The antibody in this study covers a mostly helical surface of its target, a signal transduction histidine kinase dimerisation/phosphoacceptor domain-containing protein from Silvanigrellales. The surface combines a hydrophobic patch with acidic and basic side chains.

Target sequence: MADQQTPEVIVNMVSLHLRELIHDVNNALFVAKGFLEELNEDTQGKRYMDPSFDHENFSDMVATINRNVEKIDQNLIKLRKFAKEDIFDKTGVPRPT

Starting antibody Fv: VH: QVQLQESGPGLVKPSETLSLTCTVSGFSVSRYMLHWVRQAPGKGLEWLGVITRRGTTFYNTPFTSRLTISVDTSKNQFSLKLSSVTAADTAVYYCARIRGTTFDHWGQGTLVTVSS VL: EIVLTQSPDFQSVTPKEKVTITCRASQSVEKYLHWYQQKPDQSPKLLIKHASTLLSGIPSRFSGSGSGTDFTLTINSLEAEDAATYYCQQYDSVPITFGQGTKLEIK

In silico complex, binder last:
């Protein structure tokens, strides 16, 4: 094949890009799940009822969860765009009709 | 009263496994995400990884193939193992607790030297 | 991975002078940038959380500002005890990262 790079190069390029997006999603999901587990423990133990309960820290954990869920959403938008558009532009493979 | 204390051998031979234990008091290891951070002599702080309450781990990229973090809830301890060490792994090793997004409590640190 | 770059790496300063240390993030961390002080042979100590919130027991001469990618730690009237290395840290995402450190010495 005169164009030896087409099959293996295309697969490698797609694989690397997908792994980057999946990595970012997994990192954000790890953070969100970790803080959600801490919040759940605070609720189960009724620690929010204690006058010394740190409501600001609780609120910061909720905000952190929201930020990381937003990161997941943004990465899914990028993934959709890659699957529908960028993969064809980067690989030269014709778009399906 | 929250305290973390690192313990383990101060000298490890190249290619062997570095093994440290963090003993915790004033809170349960089952309630917090627990972290390891290290600092090579004269260098900055480097985050190694974390273990969650469910035993799920996340390791910093350079360490994914060599690092194991584990927890022993019955002893209120968590541990670090770093395999195939080299001189580059010589550092002070800290265990730390995160609260929100900050490290609110640190152990005193333990120096581990990797040398023949 | 979010890279944190501090400036300067080292600064020799006169007591009572104002000191400014910067931390630049490679992408936005919003306000989730924190400052630590580390004296020789000691563990890091949290000074400022969320860019600008001073921890209880930390002298009021310390202050922090910034959001997004550009952050500043200020010591308004340096004391001899402030000679230390200062680190910024983010946990907007994993992996958690630190700046390379800024060492302050008293002249």
């Amino acid at each position: 094949m005169a164009d030896q790079q087409t099959p293996e190069v295309i697969v490698n390029m797609v694989s690397l890009h997908l792994r980057e997006l999946i990595h970012d999603v997994n990192n954000a999901l790890f953070v969100a799940k970790g803080f959600l587990e801490e919040l759940n423990e605070d609720t189960q133990g009724k620690r929010y009822m204690d006058p010394s309960f740190d409501h600001e820290n609780f609120s910061d954990m909720v905000a952190t969860i929201n930020r990381n869920v937003e990161k997941i959403d943004q990465n899914l938008i990028k993934l959709r765009k890659f699957a529908k558009e960028d993969i064809f532009d980067k690989t030269g493979v014709p778009r399906p009709t | 009263q929250v305290q973390l204390q690192e313990s383990g051998p101060g000298l490890v031979k190249p290619s062997e496994t570095l093994s440290l234990t963090c003993t915790v008091s004033g809170f349960s290891v089952s309630r917090y995400m627990l972290h390891w951070v290290r600092q090579a002599p004269g260098k900055g702080l480097e985050w190694l990884g974390v273990i969650t309450r469910r035993g799920t781990t996340f390791y910093n990229t350079p360490f994914t193939s060599r690092l194991t973090i584990s927890v022993d809830t019955s002893k209120n301890q968590f541990s670090l193992k770093l395999s195939s060490v080299t001189a580059a792994d010589t550092a002070v090793y800290y265990c730390a607790r995160i609260r929100g997004t900050t490290f609110d409590h640190w152990g005193q640190g333990t120096l581990v030297t990797v040398s023949s | 991975e979010i890279v944190l770059t501090q400036s300067p790496d080292f600064q020799s300063v006169t007591p009572k002078e104002k000191v400014t240390i910067t931390c630049r993030a490679s992408q936005s961390v919003e306000k989730y940038l924190h400052w630590y002080q580390q004296k020789p042979d000691q563990s890091p100590k949290l000074l400022i959380k969320h860019a600008s919130t001073l921890l209880s027991g930390i002298p009021s001469r310390f202050s922090g500002s910034g959001s997004g990618t550009d952050f500043t730690l200020t010591i308004n009237s340096l004391e001899a005890e402030d000679a230390a290395t200062y680190y910024c840290q983010q946990y907007d995402s994993v992996p958690i990262t630190f700046g390379q450190g800024t060492k302050l010495e008293i002249k």

All structures and shifts in binding described here come from computation, and none has been checked by experiment. Numbering runs sequentially along each chain rather than following an antibody scheme. Antibody residues are marked heavy or light, and unmarked ones belong to the target. Each trial modifies the baseline, the best design so far.

## Trial 1: Heavy position 58

What does heavy F58T do in CDR-H2?

Prediction: It is expected to weaken binding. The phenylalanine rests against Asn27 and Phe30, whereas the threonine variant cannot be placed reliably on the target. Lost ring packing is a plausible cause.

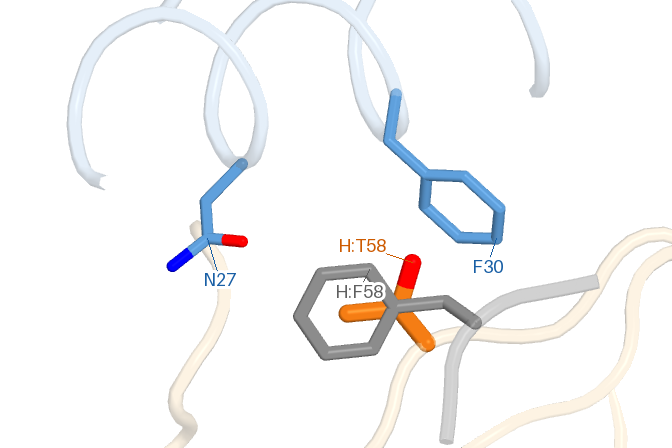
Heavy F58T beside Asn27 and Phe30, with the old side chain gray, the new one orange and target residues blue. Each close-up shows one of several predicted models, with close polar atoms joined by dashes; a bond that most other predictions lack is treated as absent in the text.

## Trial 2: Two serines

How does heavy R53S + light E30S fare?

Prediction: The pair is predicted to strengthen binding and becomes the baseline. In CDR-H2, heavy Arg53 hydrogen-bonds to the Glu37 backbone and forms a salt bridge with Glu41, while serine only grazes Glu37 and Glu38. In CDR-L1, light Ser30 gives up the glutamate's contact with Arg67. Elsewhere, heavy Met33 gains a backbone hydrogen bond to Glu38, and light Val94 loses one to Asn27. These changes, mostly losses, do not readily explain the result.

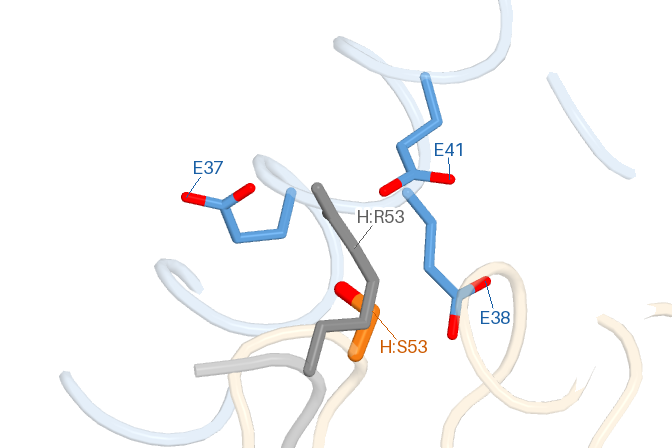
Heavy R53S with Glu37, Glu38 and Glu41.

## Trial 3: Light position 94

What follows from light V94D in CDR-L3?

Prediction: The modelled effect is deleterious. Valine lies against Asn27 and Val31, but aspartate keeps only Val31, a hydrophobic neighbour that probably suits its charge poorly.

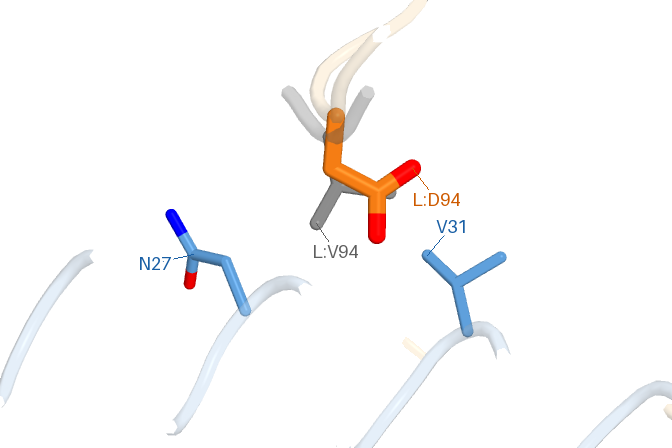
Light V94D with Asn27 and Val31.

## Trial 4: Heavy position 98

How does CDR-H3 respond to heavy I98R?

Prediction: This replacement is predicted to be beneficial and joins the baseline. Isoleucine hardly reaches Phe35. Arginine packs against that ring and forms a salt bridge with Glu38, apparently using both its long stem and its charged tip.

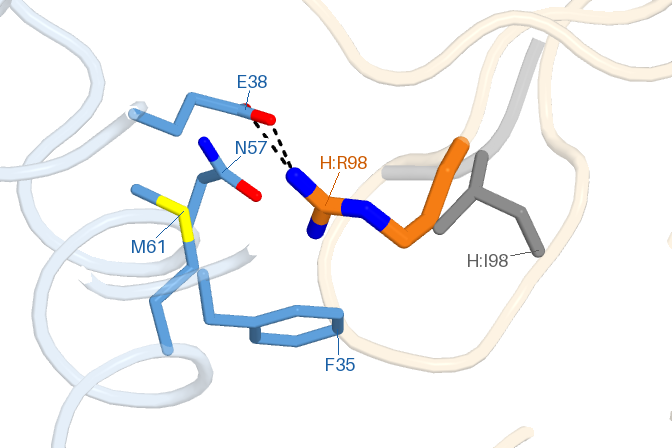
Heavy I98R with Phe35, Glu38, Asn57 and Met61.

## Trial 5: Heavy position 56

What does heavy T56K change in CDR-H2?

Prediction: Computed binding stays about the same, so the baseline stands. Threonine sits against Phe30 and lysine merely brushes it, suggesting that this particular contact matters little.

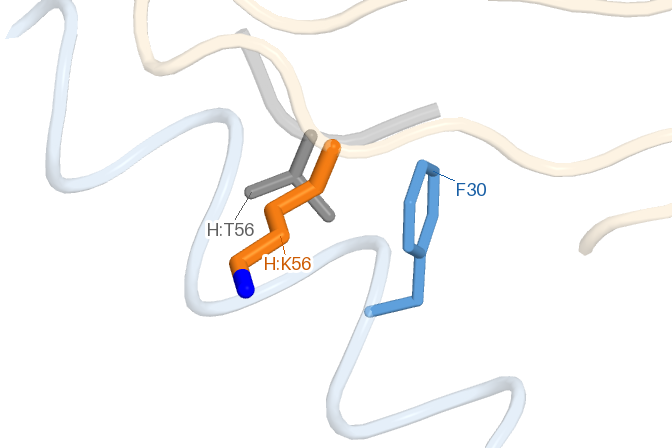
Heavy T56K beside Phe30.

## Trial 6: Light position 91

What happens when light Y91F removes a hydroxyl from CDR-L3?

Prediction: Binding is predicted to strengthen, and the replacement is kept. The ring retains Phe35 and adds contact with Val31. A fully nonpolar side chain probably suits this hydrophobic patch better.

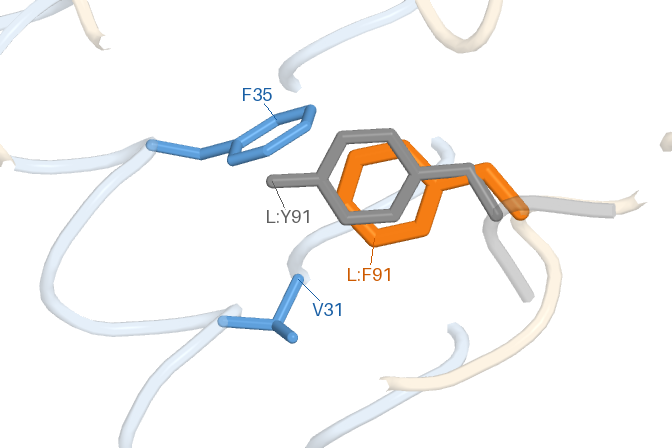
Light Y91F with Val31 and Phe35.

## Trial 7: A pair across the chains

What comes of heavy S53R + light F91Y?

Prediction: Restoring these starting residues is predicted to weaken binding greatly. Heavy Arg53 regains its Glu41 salt bridge but lies near the similarly charged Arg47, and light Tyr91 loses Val31. Heavy Met33 also loses its Phe35 packing and Glu38 hydrogen bond. Repulsion and poorer packing may both contribute.

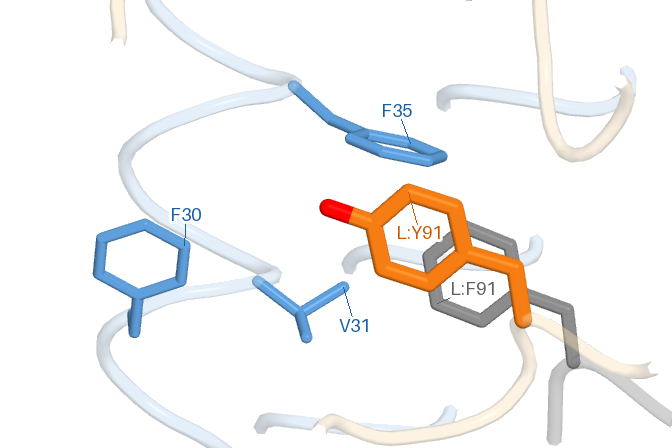
Light F91Y with Phe30, Val31 and Phe35.

## Trial 8: Heavy positions 33 and 53

How does heavy M33I + S53R compare with the baseline?

Prediction: The combination is expected to be deleterious. In CDR-H1, isoleucine touches Glu38 but lacks methionine's backbone hydrogen bond there and its packing against Gly34 and Phe35. Heavy Arg53 again pairs with Glu41 close to Arg47. Either replacement could be responsible.

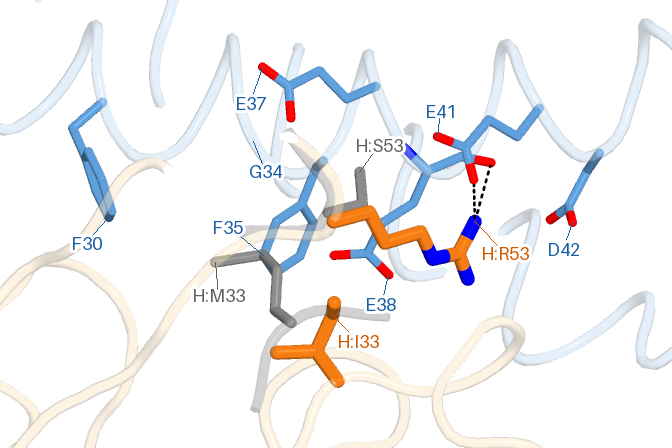
Heavy M33I + S53R with nearby residues including Gly34, Phe35, Glu38 and Glu41.

## Trial 9: Heavy position 99

What if heavy R99D reverses a CDR-H3 charge?

Prediction: Modelled binding weakens. Arginine forms salt bridges with Asp54 and Glu56 and leans on Asn57. Aspartate loses these contacts and is probably repelled by nearby Asp54.

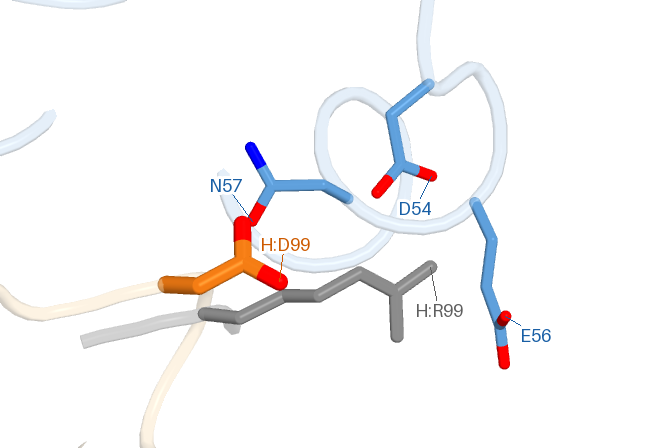
Heavy R99D with Asp54, Glu56 and Asn57.

## Trial 10: Both CDR3 loops

What is the effect of heavy G100Y + light D92E?

Prediction: The pair is predicted to be strongly deleterious. In the baseline, heavy Gly100 makes a backbone hydrogen bond to Asn57, and light Asp92 pairs with Arg67 and Lys71. The variant has no dependable bound structure, so crowding by the tyrosine is only a possibility.

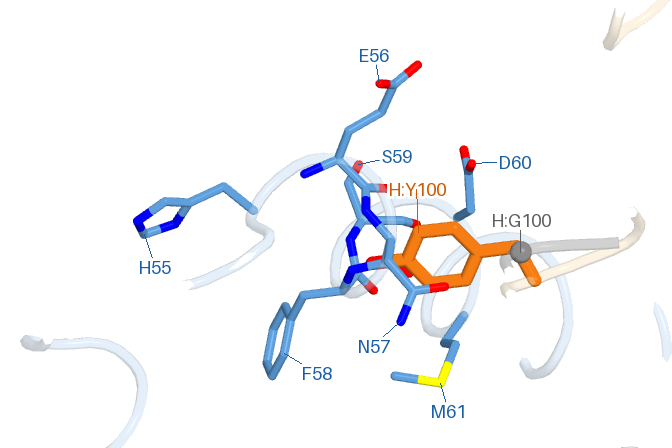
Heavy G100Y, overlaid on the baseline's pose, with residues including Asn57, Asp60 and Met61.

## Trial 11: Heavy position 53

What does heavy S53R do alone?

Prediction: It is expected to weaken binding. Arginine gains a Glu41 salt bridge, but heavy Met33 loses contact with Gly34. Every return to arginine disturbs packing at heavy position 33, so the small serine may let its neighbours settle better.

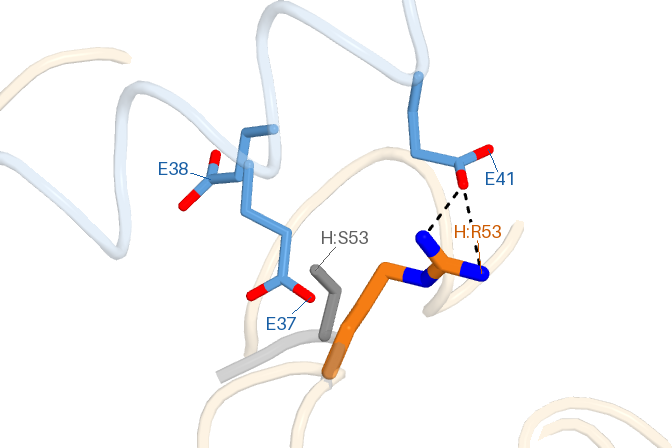
Heavy S53R with Glu37, Glu38 and Glu41.

## Trial 12: Both CDR1 loops

How does heavy Y32N + light Y32T turn out?

Prediction: Weaker binding is expected. Heavy Asn32 loses the tyrosine's faint contacts with Glu38 and Arg47. Light Thr32 trades packing against Arg67 for hydrogen bonds to Asp60 and Arg67. Meanwhile, heavy Met33 and heavy Arg98 both lose Phe35, which may outweigh the new contacts.

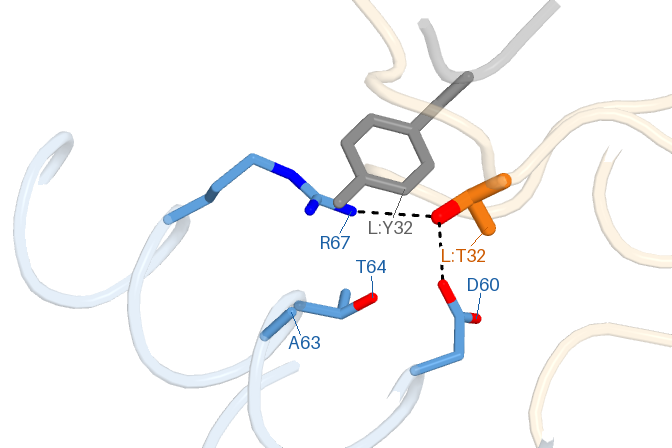
Light Y32T with Asp60, Ala63, Thr64 and Arg67.

## Trial 13: Heavy position 54

Where does heavy R54Y in CDR-H2 lead?

Prediction: It is predicted to be neutral and is not kept. Tyrosine preserves arginine's packing and backbone hydrogen bond with Glu37 and adds hydrogen bonds to Asn40 and Glu41. These may simply offset the loss of a positive charge near acidic residues.

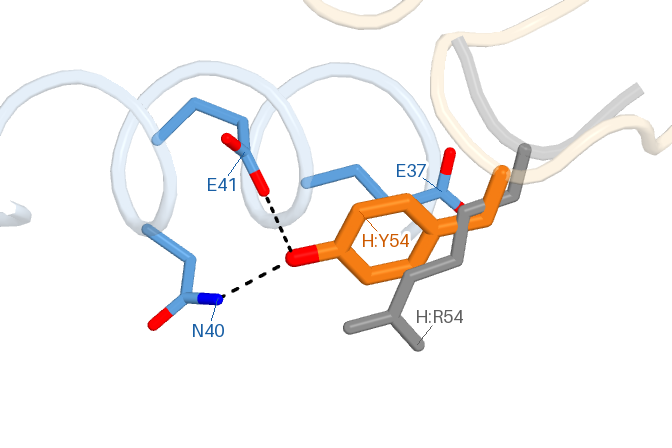
Heavy R54Y with Glu37, Asn40 and Glu41.

## Trial 14: Heavy position 32

What about heavy Y32F in CDR-H1?

Prediction: Modelled binding is essentially unchanged, and the baseline stays. Tyrosine only skims Glu38 and Arg47, and phenylalanine still skims Glu38, so the hydroxyl seems dispensable.

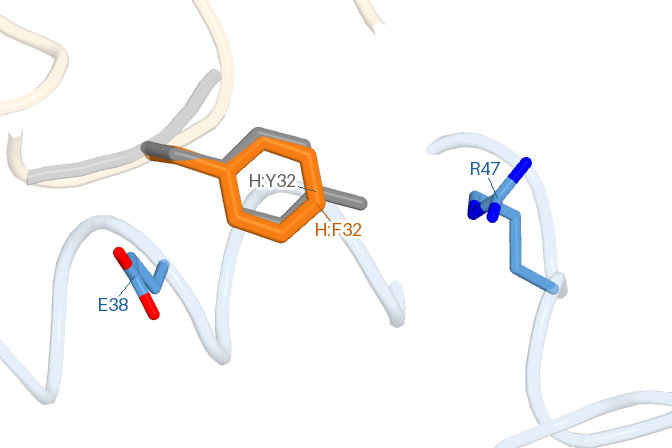
Heavy Y32F with Glu38 and Arg47.

## Trial 15: Heavy positions 52 and 98

What happens with heavy T52H + R98W?

Prediction: Binding is predicted to weaken sharply. Heavy Thr52 touches Phe30 and hydrogen-bonds to Glu37, while heavy Arg98 engages Phe35 and Glu38. The new rings may fit poorly, but the variant's placement is too uncertain to tell.

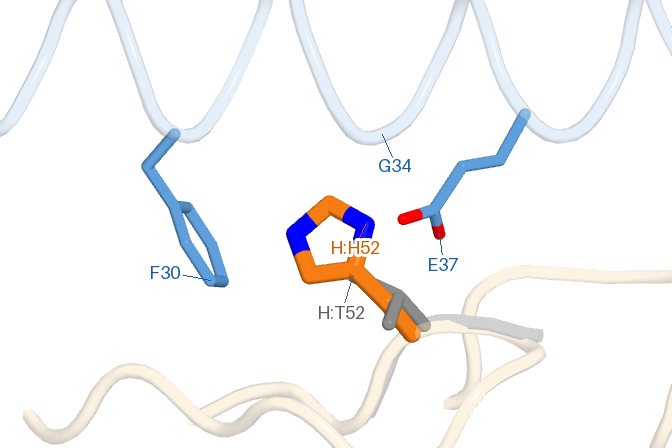
Heavy T52H with Phe30, Gly34 and Glu37.

## Trial 16: Glutamine in CDR-H3

How does heavy R98Q fare?

Prediction: The computed effect is deleterious. Glutamine keeps the Phe35 contact but cannot form the Glu38 salt bridge, and heavy Arg99 loses its bridge to Glu56. Since isoleucine also trails arginine here, positive charge appears to matter.

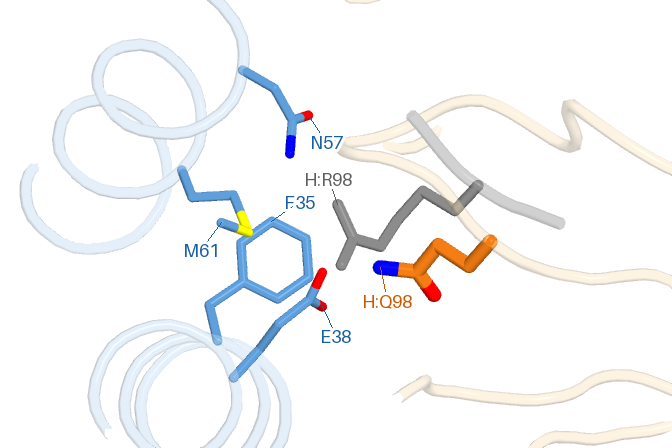
Heavy R98Q with Phe35, Glu38, Asn57 and Met61.

## Trial 17: Light position 92

What does light D92E do by itself?

Prediction: It is expected to be neutral, so aspartate stays. Both acids form salt bridges with Arg67 and Lys71. This points to heavy G100Y as the likely problem in trial 10, although that replacement is never tested alone.

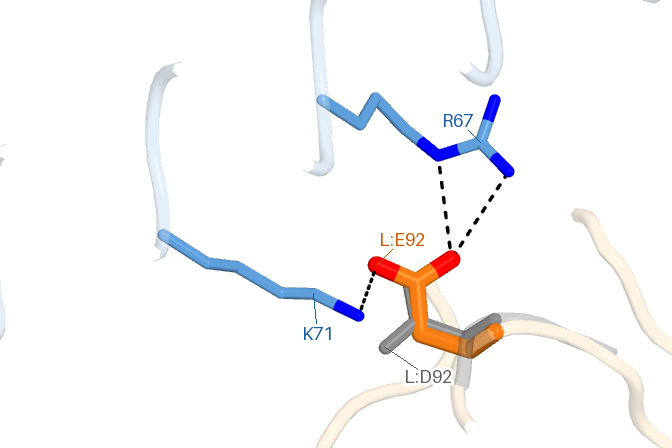
Light D92E with Arg67 and Lys71.

## The resulting design

The best design is the one from trial 6, carrying heavy R53S + I98R and light E30S + Y91F. It is predicted to bind far better than the starting antibody, with moderate confidence in the modelled interface.

Final sequence: VH: QVQLQESGPGLVKPSETLSLTCTVSGFSVSRYMLHWVRQAPGKGLEWLGVITSRGTTFYNTPFTSRLTISVDTSKNQFSLKLSSVTAADTAVYYCARRRGTTFDHWGQGTLVTVSS VL: EIVLTQSPDFQSVTPKEKVTITCRASQSVSKYLHWYQQKPDQSPKLLIKHASTLLSGIPSRFSGSGSGTDFTLTINSLEAEDAATYYCQQFDSVPITFGQGTKLEIK

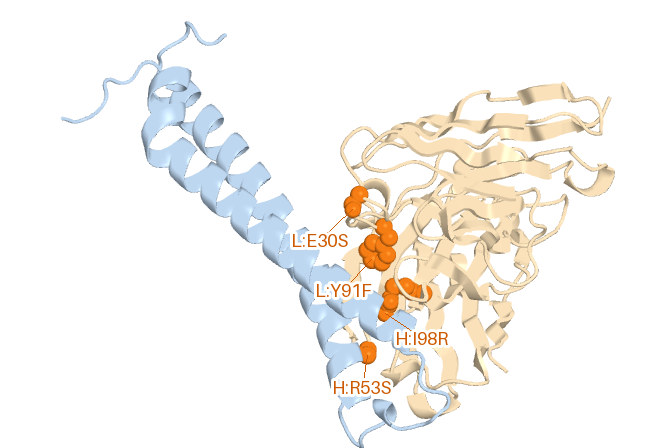
The whole final complex, with the target pale blue, the antibody pale orange and side chains that differ from the start as orange spheres.

## What this target wants

The predictions favor nonpolar cover over Phe30, Val31 and Phe35, supplied by heavy Phe58, light Phe91, light Val94 and probably heavy Met33. Around that patch they favor complementary charges: heavy Arg98 for Glu38, and heavy Arg99 for Asp54 and Glu56. Either acid serves at light position 92, facing Arg67 and Lys71.

Small residues are preferred at heavy position 53 and, less certainly, heavy position 100. The predictions argue against an acid beside Val31 or Asp54, shrinking both CDR1 tyrosines together, and placing rings at heavy positions 52 and 98 together. Extra polar contacts with Glu41 bring no predicted gain, so preserving the central packing looks like the higher priority.